Reworking a minibinder against bacterial chorismate mutase

The binder covers a mostly helical face of chorismate mutase, where exposed phenylalanines and aliphatic side chains are bordered by charged residues. It has 63 residues and lays two helices and their connecting loop across that surface. Nothing here comes from a binding experiment: both the structures and the outcomes are computed predictions.

Target sequence: MSNAETGLTSQAALEELKRLRASIDNIDAALVHMLAERFKCTQKVGRLKAEHDLPPADPARERIQIERLRQLASDAHLDPDFAEKFLNFIVREVIRHHEAIAARTGIETIGDK

Starting binder: SLMSKEERERLALLIAMLAFSLYLDLTGINPADVDPNSPEYQRFMKNAKDVAREMIDEMERQQ

In silico complex, binder last:
């Protein structure tokens, strides 16, 4: 069925599919390169902070960056449900990270009581 | 489905990698300190890929 019907399918449709797949492949390559550069930049920032005894976290910057990401998603016309799930996941993980830090440091006062 | 299983998994991985990159930047964790074999990294990536698969599934249903 599908092999025989593929032979009956418009050649123009098959060619358009090939073009779209090539575009996706190019976008994926760009994304991987951008992620690699982003990780390298974050590494350099981390080294700079360590060399100058700067704190690793910056809560004011965190809030600003989350707001910026929401605006970027809106400006790019990213599907709102997609953007919501993606950003909510990241926010939940950031909160979990800070809660884990607080559990190690902030609760230690219990040891005096 | 509109995508092959392999295409769906590749997209889910890319979404998860982006989420992790943003997470590191927001938390200030240096990528050089990340151990990809650690339970914490494995947990994050598993959860991120699970969420990504849900997002991909939802987008395909709206087709």
């Amino acid at each position: 069925m599908s092999n025989a019907e593929t032979g009956l399918t418009s050649q123009a449709a098959l060619e358009e599919l090939k073009r779209l797949r090539a575009s996706i492949d190019n976008i994926d390559a760009a994304l991987v390169h951008m992620l690699a550069e982003r990780f390298k930049c974050t590494q350099k920032v981390g080294r700079l902070k360590a060399e100058h005894d700067l704190p690793p976290a910056d809560p004011a910057r965190e809030r600003i960056q989350i707001e910026r990401l929401r605006q970027l998603a809106s400006d790019a016309h990213l599907d709102p449900d997609f953007a919501e799930k993606f950003l909510n996941f990241i926010v939940r993980e950031v909160i979990r990270h800070h809660e884990a830090i607080a559990a190690r440091t902030g609760i230690e006062t219990i040891g005096d009581k | 489905s509109l995508m092959s299983k392999e295409e769906r998994e590749r997209l889910a991985l890319l979404i998860a990698m982006l989420a992790f990159s943003l997470y590191l930047d927001l938390t200030g964790i240096n990528p050089a300190d990340v151990d990809p074999n650690s339970p914490e990294y494995q947990r994050f990536m598993k959860n991120a890929k699970d969420v990504a698969r849900e997002m991909i599934d939802e987008m395909e249903r709206q087709q």

In the starting model, the binder's first helix lies against target L35, F39, F86, I90 and V94, the loop meets Q43 and H97, and the second helix covers F82 and F89. Substitutions always refer to the binder. Each variant is built on and compared with the current lead, initially the starting design.

The first variant is E58→I, in the second helix, and its predicted affinity is higher. The glutamate has no steady partner, whereas isoleucine rests against target D81, F82 and K85. Nearby, binder E54 gains a salt bridge to K85, although binder I15 and M59 lose touch with F82. The benefit probably comes from adding nonpolar contact while removing an acid near D81. This becomes the current lead.

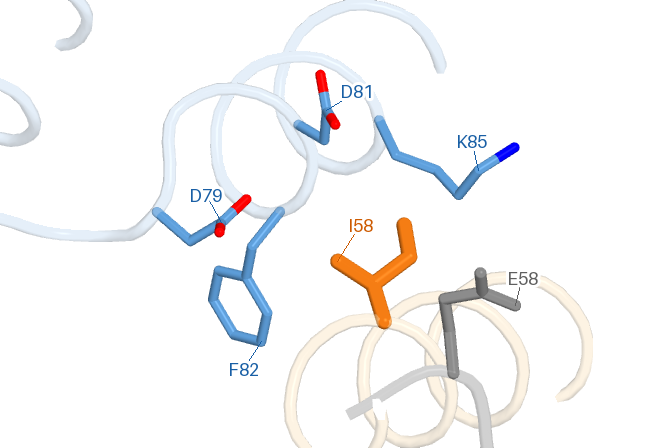
E58→I with target D79, D81, F82 and K85; in the close-ups, old side chains are gray, new ones orange and target residues blue. Only one of the repeated predictions is pictured each time, with dashes for its possible hydrogen bonds; some don't hold up in repeat predictions, and the text doesn't count them.

V51→T, in the same helix, leaves predicted affinity about the same. Threonine is close to valine in shape and keeps the contact with target F89, while dropping the one with K85. The lead retains valine.

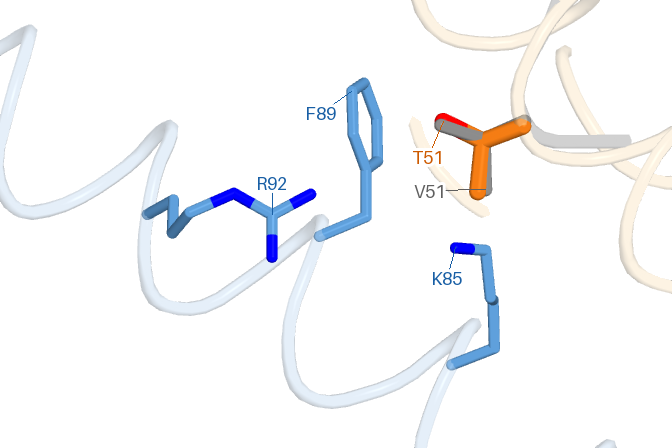
V51→T beside target K85, F89 and R92.

Combining L22→E, F44→K and I58→H gives a variant far inferior by the score, with no reliable bound arrangement. In the lead, binder L22 sits among target L69, F86 and I90, F44 lies on F89 and E93, and I58 covers the patch around K85. Putting charged or polar groups at three nonpolar contacts is plausibly costly, but the blame cannot be divided.

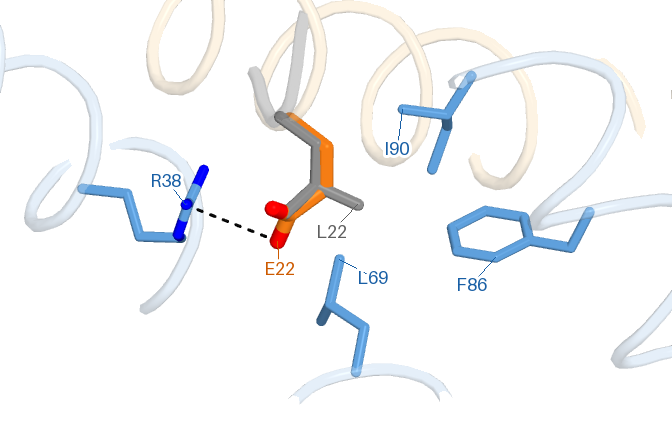
L22→E among target R38, L69, F86 and I90.

With L14→M, L26→T and G28→P, predicted affinity is much lower, and the model cannot place the binder with confidence. Binder L14 normally touches target D28, and L26 reaches E62, Q65, I66 and V94, while G28 in the loop only grazes K49 and P56. Threonine may be too short to replace that leucine, and proline may distort the loop.

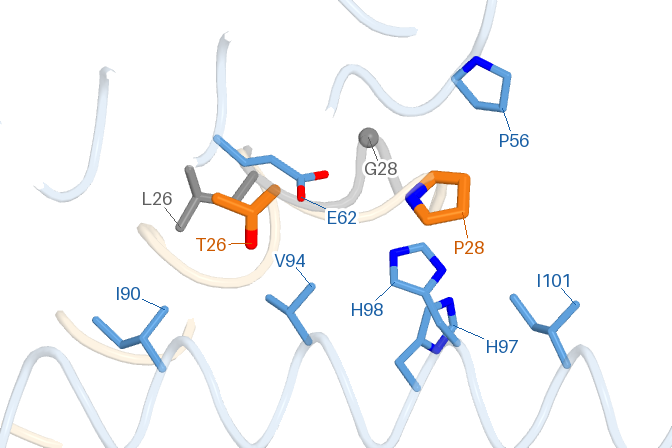
L26→T and G28→P with target P56, E62, I90, V94, H97, H98 and I101.

Next come E7→K, A19→E and N30→L, which together are far inferior by the score and yield no trustworthy complex. The set removes the acid that pairs with target R21, puts a charge where alanine fits against target F86, F89 and I90, and takes away a loop hydrogen bond to the backbone of target Q43. Any of these could contribute.

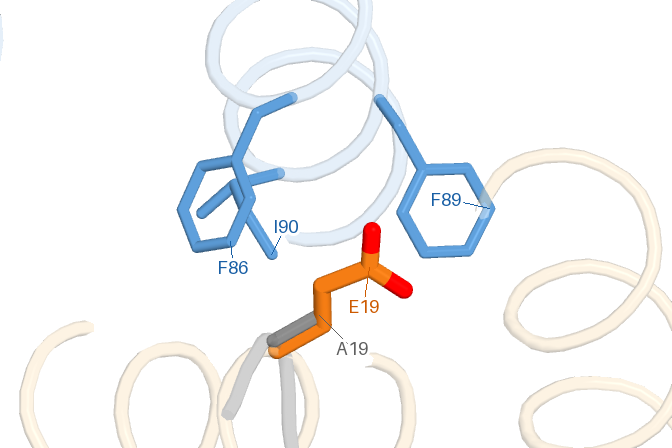
A19→E facing target F86, F89 and I90.

M55→F on its own lowers predicted affinity. Methionine in the second helix spans target F82, K85 and F86; phenylalanine keeps F82 and picks up D79, but loses the other two. Binder I58 also comes away from target D81, and new salt bridges from binder R10 do not make up the difference. A flexible chain seems to fit here better than a rigid ring.

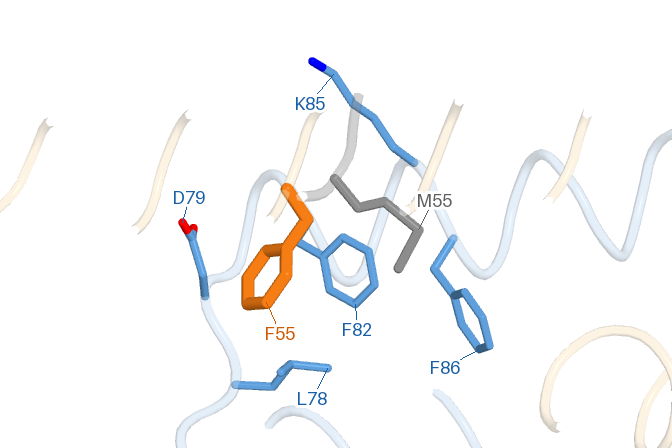
M55→F with target L78, D79, F82, K85 and F86.

Pairing L18→Y with Q62→K raises predicted affinity. In the first helix, tyrosine keeps leucine's partners, target L35 and F86, though neighboring binder A19 loses F89 and I90. At the binder's C-terminal end, lysine trades a hydrogen bond to target D79 for salt bridges with both D79 and D81. That charge match is an appealing explanation, but neither substitution is tested alone. Both enter the current lead.

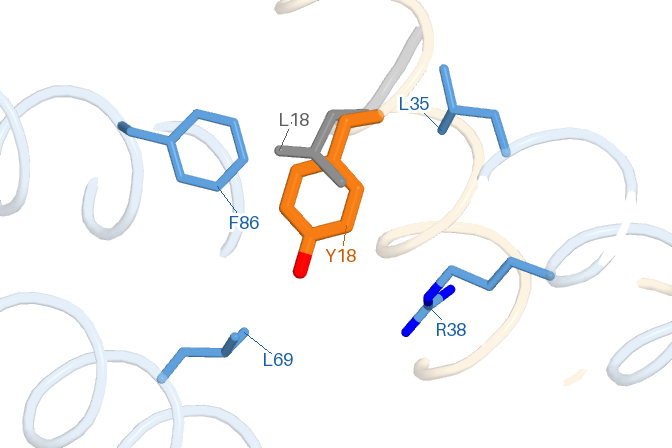
L18→Y with target L35, R38, L69 and F86.

V51→T, tried on this new background, makes no real difference by the score. Again target F89 stays in contact and K85 drops out, which suggests that this particular contact with K85 matters little. Valine stays.

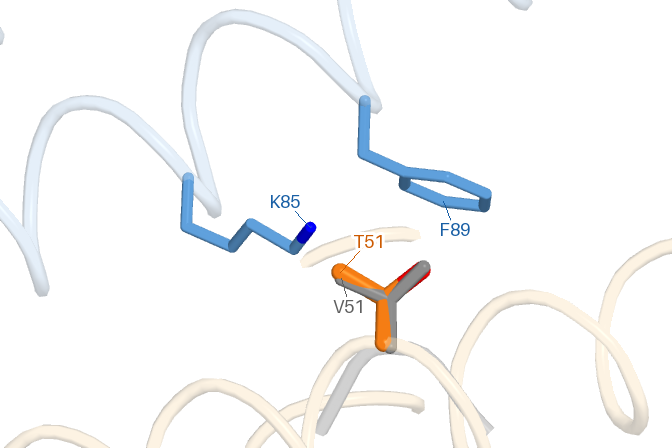
V51→T next to target K85 and F89.

The combination of F20→L, T27→V and K49→R is superior by the score. Leucine still meets target F39, although binder L24 no longer does. Valine keeps threonine's contacts with target V94 and H97, with a methyl replacing the hydroxyl, and binder Y23 gains a hydrogen bond to H97. Neither side chain at binder position 49 holds a steady target contact. A more nonpolar end to the first helix may help, but the credit belongs to the set, and all three are carried forward.

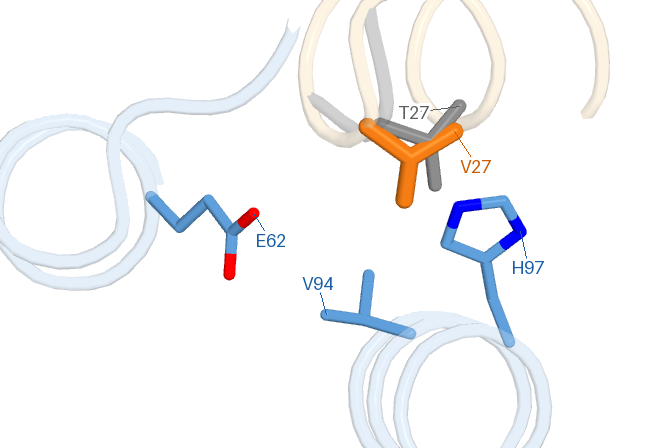
T27→V near target E62, V94 and H97.

For A48→K, E54→A and K62→L, all in the second helix, predicted affinity is much lower and the binder's placement becomes uncertain. Lysine may crowd target F89, which the small alanine lies against. The other two substitutions remove the charges that bridge to target K85, D79 and D81.

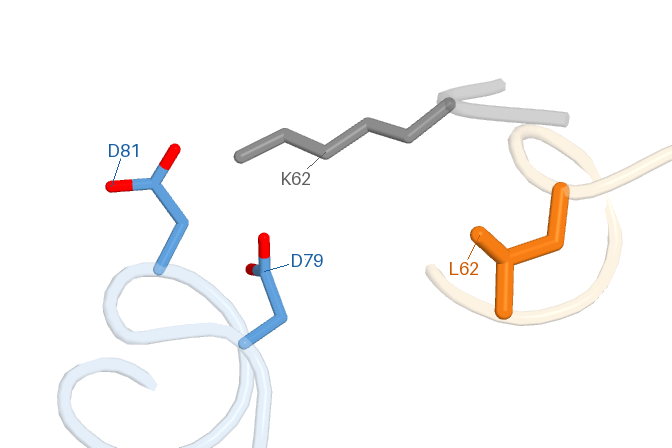
K62→L, overlaid on the earlier design's pose, with target D79 and D81.

I58→K is inferior by the score. The lysine forms a salt bridge with target D81 but gives up isoleucine's close fit against D81 and K85. Binder K62 already pairs with that aspartate, so a second positive charge may add little, especially beside target K85.

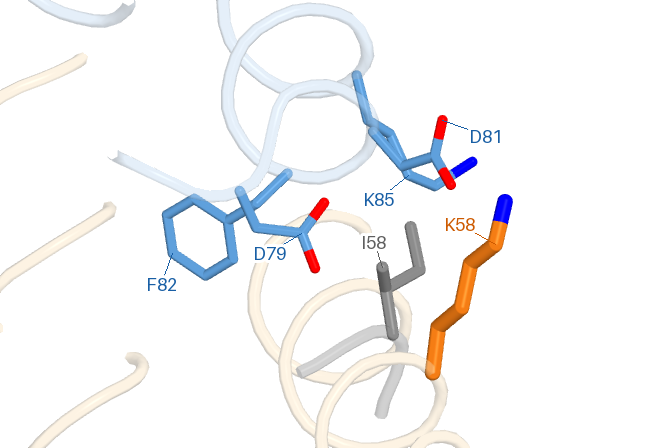
I58→K with target D79, D81, F82 and K85.

Putting L20→H together with V51→T gives lower predicted affinity. Histidine makes only glancing contact with target F39, and binder M17 loses that ring too; threonine sheds target K85 as before. Since V51→T alone is neutral on earlier leads, poorer coverage of F39 is the likelier cause.

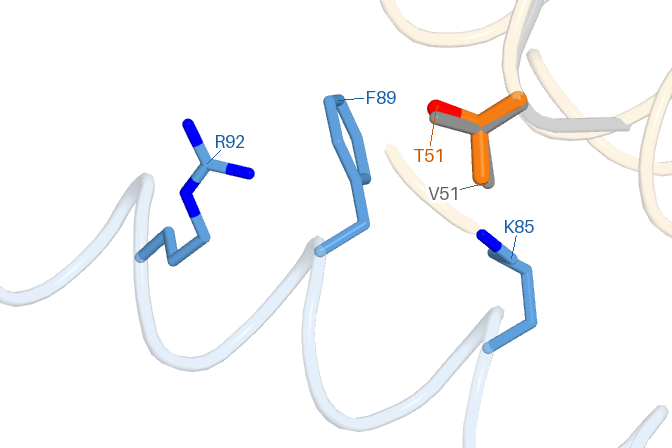
V51→T with target K85, F89 and R92.

Shortening an acid with E54→D leaves the score essentially level. Aspartate still touches target K85 but no longer forms the salt bridge, so that ion pair appears dispensable. The lead keeps glutamate.

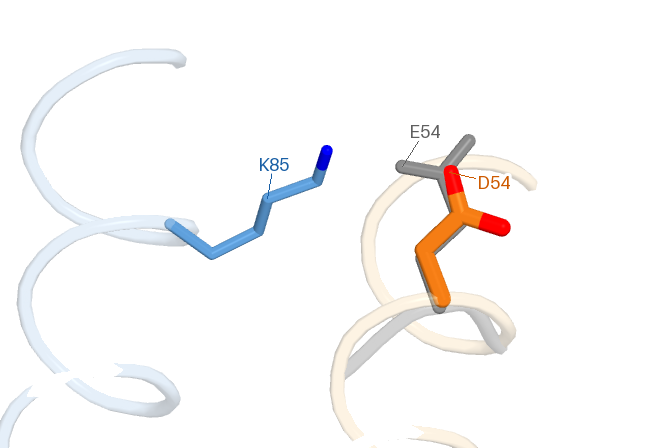
E54→D beside target K85.

A variant carrying L20→F, R43→E and N47→D comes out inferior by the score. Both new acids in the second helix pair with target R96, but binder R43's bridge to target E93 is gone, and D47 sits near that same negative charge. The restored phenylalanine touches target F39, while binder M17 loses it. Repulsion from E93 or the altered fit at F39 could each outweigh the new bridges.

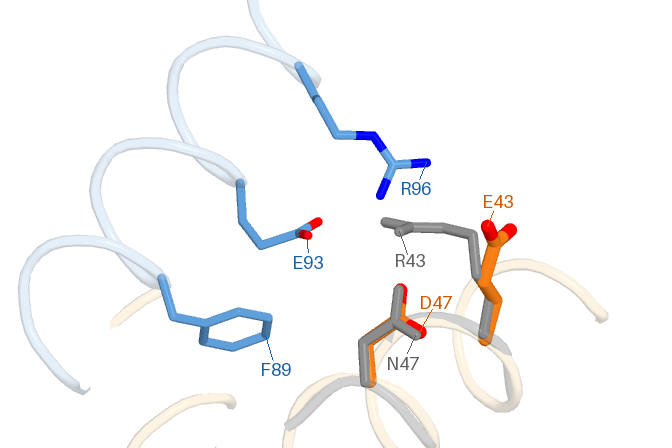
N47→D and R43→E with target F89, E93 and R96.

Predicted affinity is far lower with L26→K and N30→L. Lysine keeps most of leucine's neighbors, reaches target I90 and hydrogen-bonds to Q65, but it brings a charge up against nonpolar I66, I90 and V94. Binder D25 loses its bridge to target R61, and the new loop leucine touches target G46 in place of Q43. Partly burying a charge is a plausible penalty, though the loop change may share responsibility.

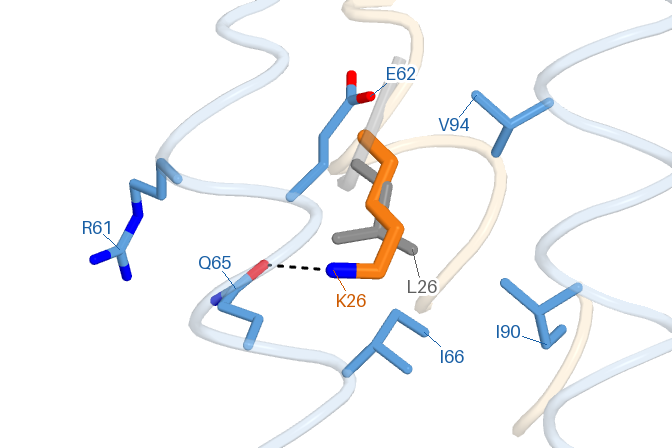
L26→K among target R61, E62, Q65, I66, I90 and V94.

Y23→M with I58→E also has lower predicted affinity. Methionine holds on to target E93 and V94 but loses tyrosine's contact and hydrogen bond with H97. Glutamate only brushes target K85, consistent with its weak showing in the starting design. Added contacts from binder Y18 to target L69 and binder L24 to target F39 do not compensate.

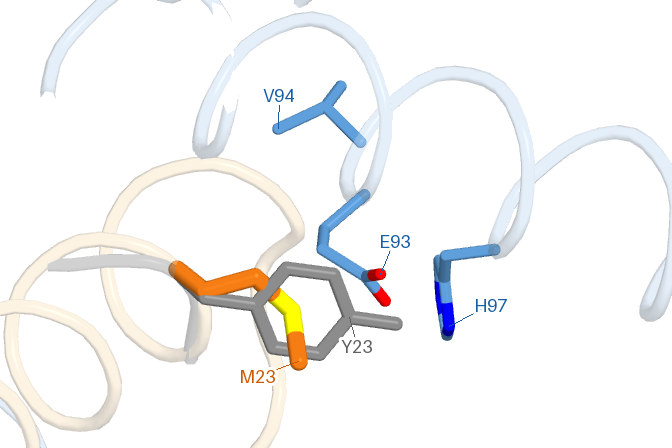
Y23→M with target E93, V94 and H97.

I15→R plus N47→F is far inferior by the score, and no dependable pose emerges. Binder I15 lies against target F86, and N47 against F89. A charge at the first site or a bulky ring at the second could disrupt the fit, but there are no modelled contacts to decide between them.

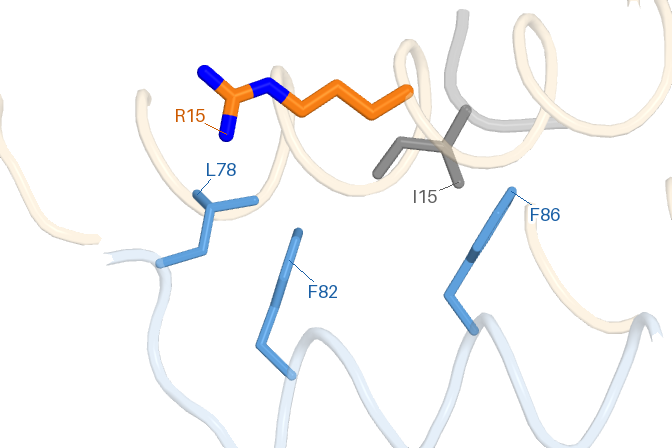
I15→R, overlaid on the earlier design's pose, with target L78, F82 and F86.

The best design overall carries L18→Y, F20→L, T27→V, K49→R, E58→I and Q62→K. Its predicted affinity is much higher than that of the start, and its interface is modelled with confidence.

Final binder: SLMSKEERERLALLIAMYALSLYLDLVGINPADVDPNSPEYQRFMKNARDVAREMIDIMERKQ

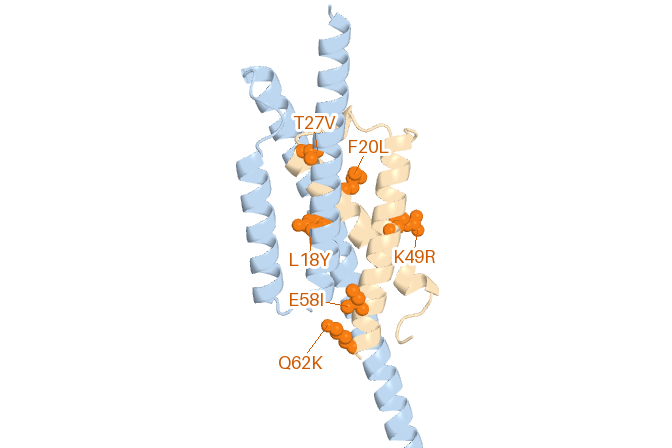
The whole final complex, with the target pale blue, the binder pale orange and side chains that differ from the start as orange spheres.

The predictions favor a binder that covers this target's hydrophobic surface with uncharged side chains of fitting size. Binder I15, Y18, A19 and L22 surround target F86, M17 and L20 cover F39, L26 and V27 meet V94, and F44, N47, A48 and V51 line F89. Support for most of these comes from contacts and grouped substitutions. The single substitutions are more specific: binder position 58 prefers isoleucine to glutamate or lysine, 55 prefers methionine to phenylalanine, 51 tolerates threonine, and 54 accepts either acid.

Around the rim, the favored design pairs binder K62 with target D79 and D81, binder D25 with target R38 and R61, and binder R43 with target E93, while binder Y23 hydrogen-bonds to target H97. The predictions argue against placing charges in the nonpolar center, forcing bulk into snug sites, or giving up a good hydrophobic contact for one more salt bridge.